# A nanobody against a bacterial CRISPR-associated protein

The target was a bacterial CRISPR-associated protein, or possibly one domain of it: MKRHLNTLFVTTQGAYLAKEGETVVVKVEGEVKLTIPVHTLGGIVCFGQVSCSPYLMGFCAEKEVAISFLTETGDFLAKVQGPVSGNVLLRREQYRS

The starting binder was a nanobody of 120 residues: QVQLVESGGGLVQAGGSLRLSCAASGSSSIIIAMGWYRQAPGKQREVVATSRVDGITYYADSVKGRFTISRDNDKNTVDLQMNNLKPEDTADYYCRAVRLLYGADVYEYWGQGTQVTVSS

Predicted starting complex, target first:
Amino acid sequence: MKRHLNTLFVTTQGAYLAKEGETVVVKVEGEVKLTIPVHTLGGIVCFGQVSCSPYLMGFCAEKEVAISFLTETGDFLAKVQGPVSGNVLLRREQYRS
Amino acid sequence: QVQLVESGGGLVQAGGSLRLSCAASGSSSIIIAMGWYRQAPGKQREVVATSRVDGITYYADSVKGRFTISRDNDKNTVDLQMNNLKPEDTADYYCRAVRLLYGADVYEYWGQGTQVTVSS
Repeated sequence: MKRHLNTLFVTTQGAYLAKEGETVVVKVEGEVKLTIPVHTLGGIVCFGQVSCSPYLMGFCAEKEVAISFLTETGDFLAKVQGPVSGNVLLRREQYRS
Repeated sequence: QVQLVESGGGLVQAGGSLRLSCAASGSSSIIIAMGWYRQAPGKQREVVATSRVDGITYYADSVKGRFTISRDNDKNTVDLQMNNLKPEDTADYYCRAVRLLYGADVYEYWGQGTQVTVSS
């Protein structure tokens, strides 16, 4: 049985995402604004100037929680995920779309 | 899968107005950003205006005060009201949507474009 998991949207410019135990903490100007357990998340989507610690990236990848980075206008920048499994043909089709 | 259909382009004299409309159709998926881009002959495509699902809008400096983007999240439509048009606004205008799937997987979709020509 799969549950629907929530996506964390991080839109505050200057936010920094870090790992604290098995949680994501969202910091703004050094102050923690949100603490959320990683197991409750299906993914994280960041708009604009948002940064993320390598330890959080690794932990989220291990837990299959992807992190996507977009510009403030929604243009794709990068995605952090665990080791990619799948065949090359699927990736070629994605490039063509 | 998402399909984007643009309408509203055409020929208009400088100082005139046009309204572009774009509708996203397909599965009931979350569209986290919609917007308008344009490409003039021989130039790179550029952002004109965008609207995020959280209500934040962006305008290129060249269109601020003249163009207004509006979004209907229920219909998944985005409109661009273009006032005080200038010959420099002549371009193909493309609708773009960013779809969220599977927690953090994002996909972009483009319309086929609609031509706007502003005569002097």

Residues are numbered sequentially along each chain, not by an antibody scheme. All structures and binding changes came from a computer model's assessment of each interface, and none was measured.

The nanobody lay across the target's strands and neighboring loops, using all three of its binding loops (CDRs). In CDR1, I32 rested on target F9 and F47. In CDR2, R52 lay against target F47 and hydrogen-bonded to the backbone of target E72, while T50 and Y58 met target T73. Framework Y37 and CDR3 residue R96 both engaged target D75. Further along CDR3, L100 covered target T7 and F9, A104 sat against target G43 and A66, D105 paired with target K79, and V106 touched target L70 and F76.

Each variant was made from the template, the best design at that point, and compared with it.

## A104T

Evaluating A104T suggested far poorer binding. The alanine had fitted against target G43 and A66, with a backbone hydrogen bond to target S68. With threonine, the nanobody could not be placed reliably. A branched side chain bearing a hydroxyl may have suited this largely nonpolar patch poorly. The starting design remained the template.

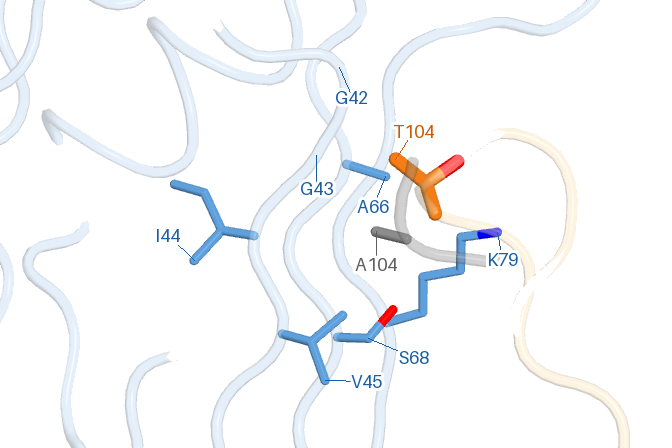
A104T is shown near target G43, A66 and S68, with the old side chain gray, the new one orange and target residues blue. In every panel, a dashed line is a polar contact in that particular model; only those that persist from model to model count as bonds in the text.

## T50E/D105E

Modeling suggested that T50E/D105E greatly loosened binding. Binder T50 had touched target T73, and binder D105 had formed a salt bridge with target K79. One change added a charge and the other lengthened an acidic side chain, but no dependable complex emerged to show which mattered. Neither was kept.

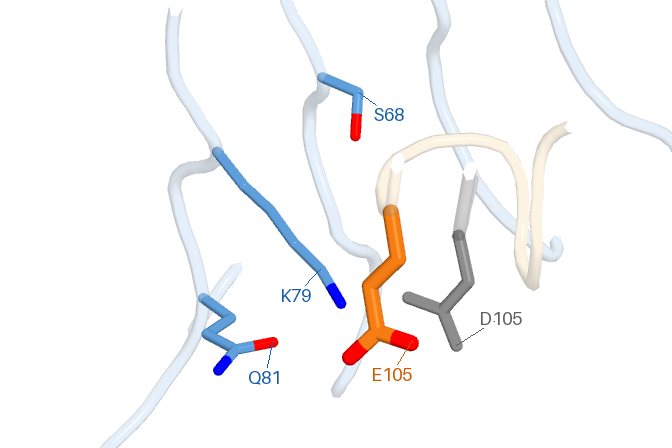
D105E is overlaid on the template's pose, near target S68, K79 and Q81.

## R52Y/Y58F

With R52Y/Y58F in place, the binder was predicted to fall far short of the template. Tyrosine replaced the arginine that had reached target F47 and E72, while phenylalanine removed the hydroxyl from the ring beside target T73. The variant's position on the target was uncertain, and the pair was discarded with the cause unresolved.

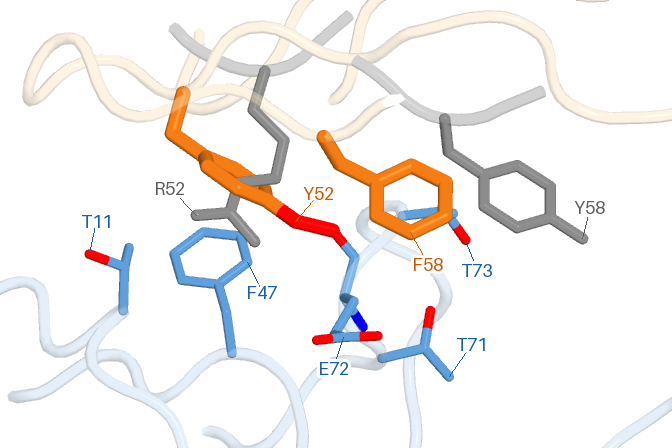
R52Y/Y58F is shown with target T11, F47, E72 and T73.

## G103V/D105R

The G103V/D105R variant was classed as strongly reducing predicted affinity. Binder G103 had made a backbone hydrogen bond to target T7, and binder D105 had complemented target K79. Valine may have restricted the loop, and arginine may have repelled the lysine, although there was no trustworthy structure to support either idea. The template stood.

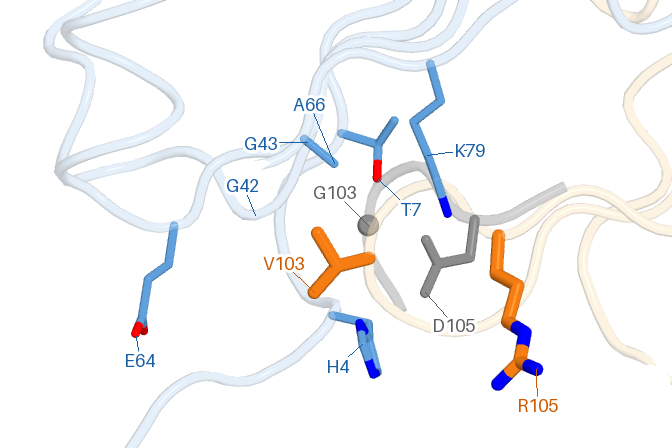
G103V/D105R is shown among target H4, T7, E64 and K79.

## D54E

Assessment of D54E pointed to much poorer predicted binding. This CDR2 aspartate had only grazed target T11, yet lengthening it by one methylene left the nanobody without a well-defined placement. So faint a contact did not explain so large a loss. The aspartate stayed.

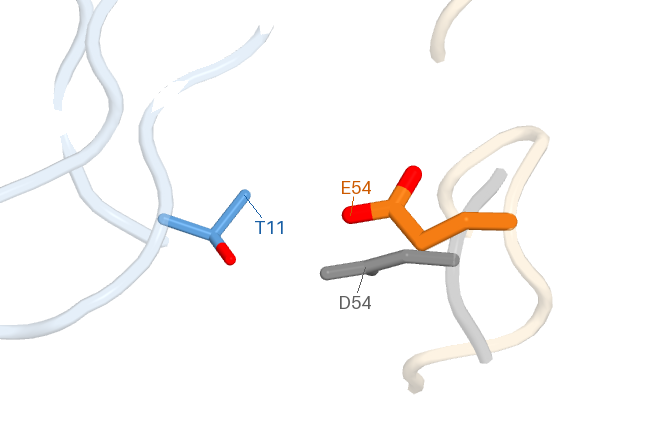
D54E is shown beside target T11.

## Y102P/G103D/A104F/Y107E

The modeled complex suggested that Y102P/G103D/A104F/Y107E tightened binding. Binder F104 kept the alanine's contacts with target G43, A66 and S68 and extended to target T7, G42 and V45. The backbone hydrogen bond at binder position 103 moved from target T7 to K79. Binder Y102 had only brushed target G42, and neither P102 nor either residue at position 107 held a steady contact.

Elsewhere, binder V53 gained contact with target F9, binder D54 hydrogen-bonded to target T11, and binder L100 shifted from target T7 and F9 to V45. Binder R96 lost its packing against target D75. A broad ring plausibly covered the surface around the two target glycines better than a methyl group, but no change could be credited separately. All four entered the new template.

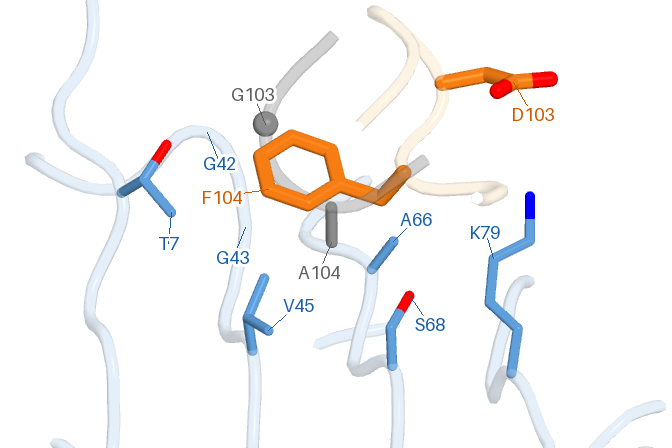
A104F and G103D are shown with target T7, G42, G43, V45, A66 and K79.

## D54P/L100F

Carrying D54P/L100F, the binder was expected to perform far below the template. Binder D54 had hydrogen-bonded to target T11, and binder L100 had leaned on target V45. Proline removed a polar side chain and constrained the backbone, while phenylalanine needed more room. Either might have been responsible, as no reliable arrangement was found. Both were dropped.

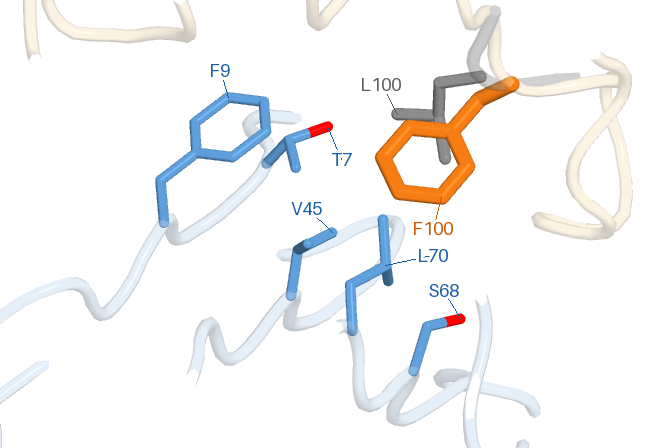
L100F is shown near target T7, F9 and V45.

## R52H/F104Q/D105Q/E108W

The prediction classed R52H/F104Q/D105Q/E108W as strongly affinity-reducing. Binder H52 preserved the arginine's contacts. Binder Q104 made hydrogen bonds with target S68 and K79 but retained only A66 of the ring's packing partners, and binder Q105 scarcely reached target K79.

Binder W108 replaced an acid lying near the like-charged target D75, settling against target D75 and F76 and bonding to the G74 backbone. Meanwhile, binder R96 lost its bond to that backbone and binder V106 left target F76. New contacts, including some from binder I30 and V47, apparently could not offset the lost packing and salt bridge. The template was retained.

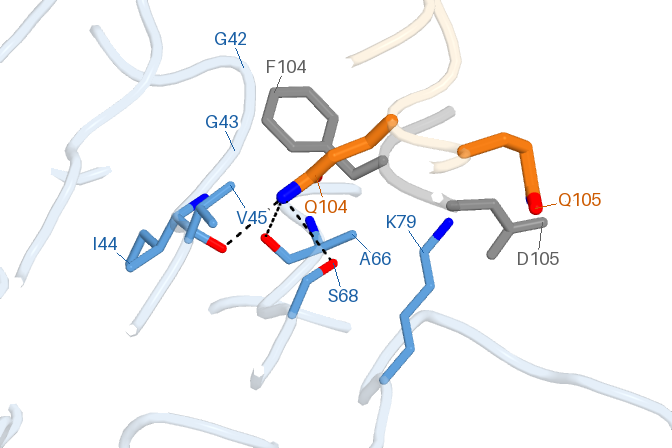
F104Q and D105Q are shown with target G43, V45, A66, S68 and K79.

## V53I

Evaluating V53I suggested essentially unchanged binding. Valine and isoleucine both rested on target F9, and the extra carbon found no new partner. The smaller hydrophobic residue seemed sufficient, and it stayed in the template.

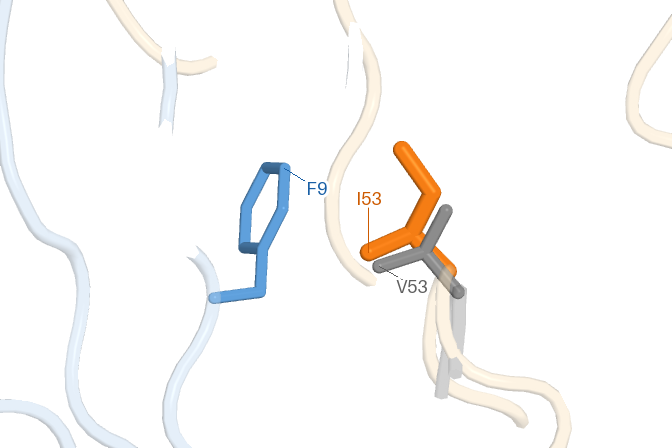
V53I is shown beside target F9.

## D54E/V98A/F104M/V106D

Modeling indicated that D54E/V98A/F104M/V106D loosened binding sharply. No convincing complex was obtained. The changes shortened the valine beside target G74, removed the ring over target G42 and G43, and put a charge where binder V106 had met the nonpolar target L70 and F76. They also included D54E, already unfavorable alone in the starting design. Several causes were therefore plausible, and nothing was carried forward.

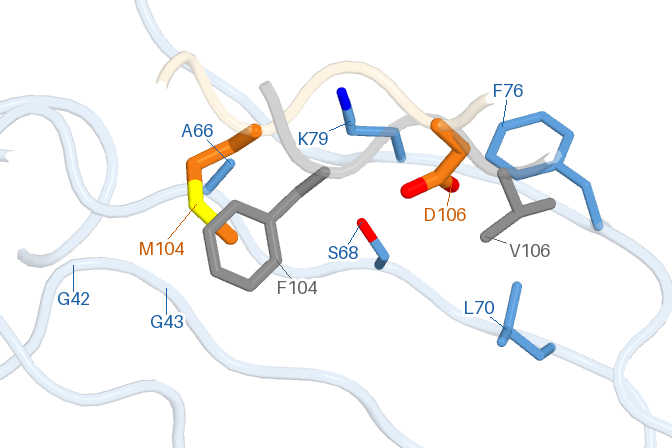
F104M and V106D are shown with target G43, A66, L70 and F76.

## V98A/L100F/F104Y/D105F

With V98A/L100F/F104Y/D105F, the binder was predicted to trail the template by a wide margin. The changes altered the residues touching target G74 and V45, added a hydroxyl to the ring at binder position 104, and removed the acid paired with target K79. Three nearby aromatic residues may have crowded CDR3, but the geometry was too uncertain to tell. The variant was set aside.

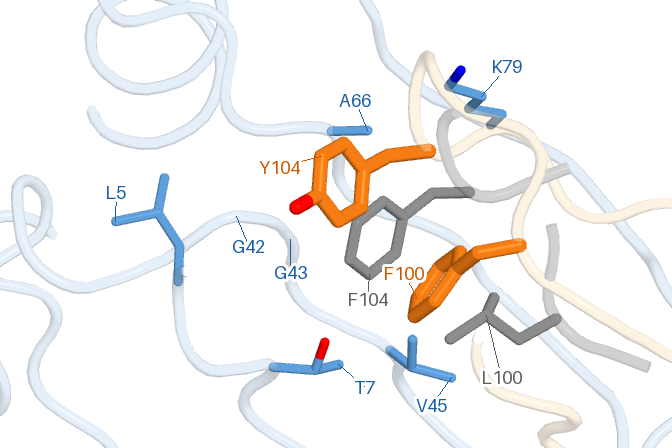
F104Y and L100F are shown with target T7, G42, G43, V45 and A66.

## R52L

R52L was classed as enhancing predicted affinity. Leucine kept the arginine's packing against target T11 and F47 while giving up its hydrogen bond to the backbone of target E72. Contacts appeared between binder V47 and target T73, binder D54 and target K2, and binder L100 and target F9, although binder V106 left target L70.

A compact hydrocarbon may have covered the target's aromatic ring without the cost of drawing a charged group out of water. This variant became the template.

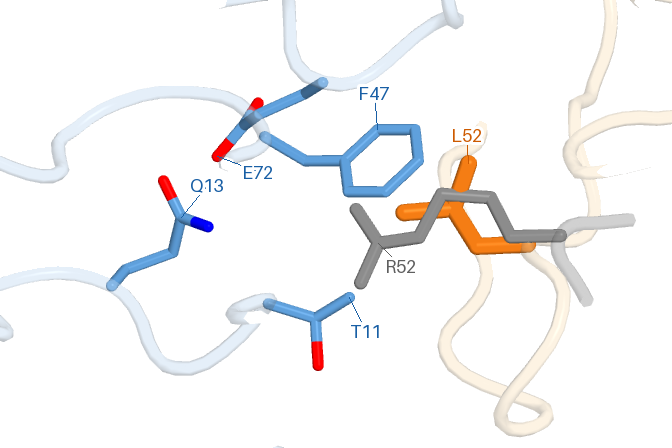
R52L is shown with target T11, Q13, F47 and E72.

## I56T/D105M

Assessing I56T/D105M suggested better binding. Binder T56 kept the isoleucine's contact with target T11 and added a hydrogen bond to it. Binder M105 exchanged the salt bridge for packing against target F76 and K79, and binder D54 gained a hydrogen bond to the backbone of target M1.

Threonine offered a polar partner to the target's threonine, while flexible methionine could lie along an aromatic ring and the hydrocarbon stem of a lysine. Either or both may have helped, and both joined the template.

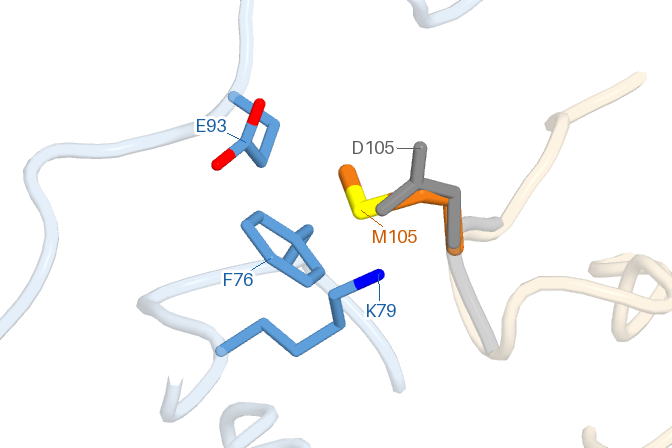
D105M is shown with target F76, K79 and E93.

## T56L/L100F

The modeled complex suggested that T56L/L100F greatly weakened binding. Binder L56 still touched target T11 but could not supply the side-chain hydrogen bond. Binder F100 kept target F9 and V45 and added T7, while binder F104 lost contact with target V45. The missing bond, competition between the two rings, or both could have accounted for the decline. Neither change was adopted.

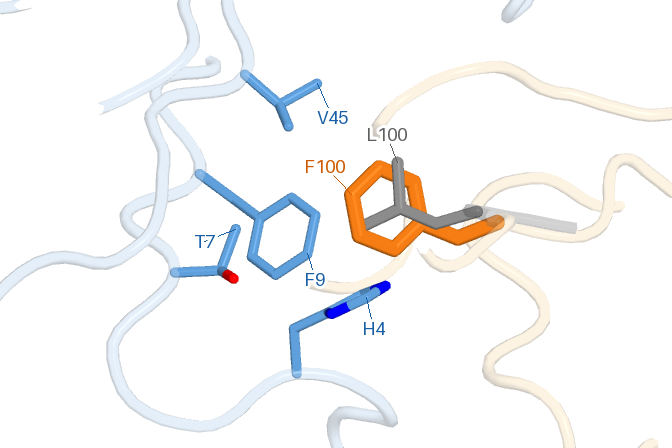
L100F is shown with target H4, T7, F9 and V45.

## R96N

With R96N in place, the binder was predicted to underperform the template severely. The arginine had hydrogen-bonded to the backbone of target T73 and G74 and formed a salt bridge with target D75. Short, neutral asparagine probably lacked the reach and charge to hold this loop, and the nanobody no longer had a clear placement. Arginine was retained.

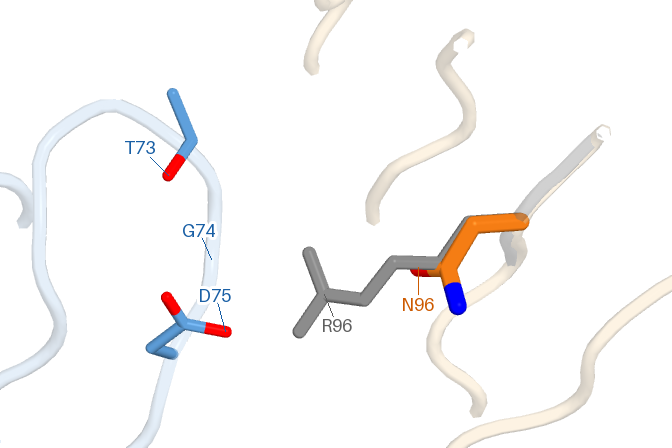
R96N is overlaid on the template's pose, beside target T73, G74 and D75.

## L52R/D54N

The L52R/D54N variant was classed as roughly neutral for predicted affinity. Binder R52 kept contact with target T11 and F47 and made both a backbone hydrogen bond and a salt bridge with target E72. Binder N54 still bonded to target T11 but lost its packing there and its contacts with target M1 and K2. Binder V98 gained target G74, while binder I30 lost target H4. Gains and losses may have canceled, and the template was unchanged.

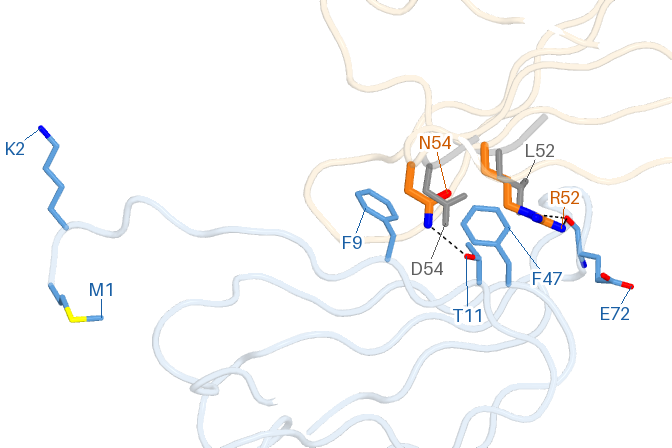
L52R/D54N is shown with target M1, K2, T11, F47 and E72.

## The resulting design

The best design carried R52L/I56T/Y102P/G103D/A104F/D105M/Y107E. It was predicted to bind far better than the starting nanobody, with a confidently modeled interface.

Its sequence was: QVQLVESGGGLVQAGGSLRLSCAASGSSSIIIAMGWYRQAPGKQREVVATSLVDGTTYYADSVKGRFTISRDNDKNTVDLQMNNLKPEDTADYYCRAVRLLPDFMVEEYWGQGTQVTVSS

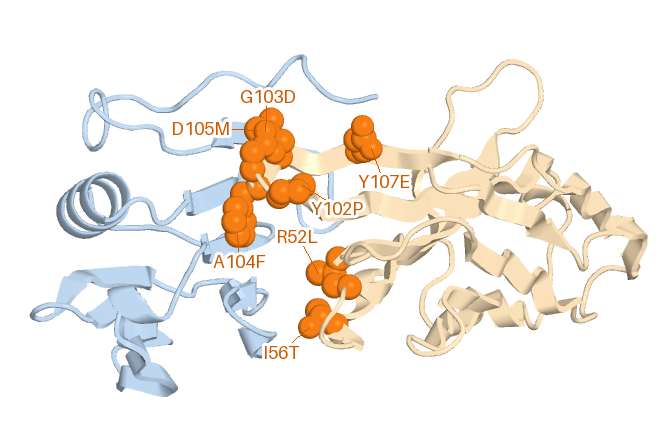
The whole final complex is shown with the target pale blue, the binder pale orange and side chains differing from the start as orange spheres.

## What the predictions favored

Over the target's strands, the predictions favored nonpolar side chains. Binder I32, L52, V53 and L100 together covered target F9, V45 and F47. Binder F104 spread across the patch around target G42, G43 and A66, and binder M105 and V106 met target F76. Of the adopted changes, only R52L was shown to help alone, and arginine there remained competitive when paired with N54.

At the target's loops, the predictions favored polar groups of suitable reach. The clearest case was the long, positive binder R96 against target T73 to D75. Short hydrogen-bonding residues at binder positions 54 and 56 suited target T11.

The single changes to avoid were A104T, D54E and R96N. Phenylalanine at binder position 100 and replacements of F104 appeared only in variants with much weaker predicted binding, though always alongside other changes. Polar contacts were not equally valuable: the best design gave up a hydrogen bond to target E72 and a salt bridge to target K79, but kept its arginine on target D75.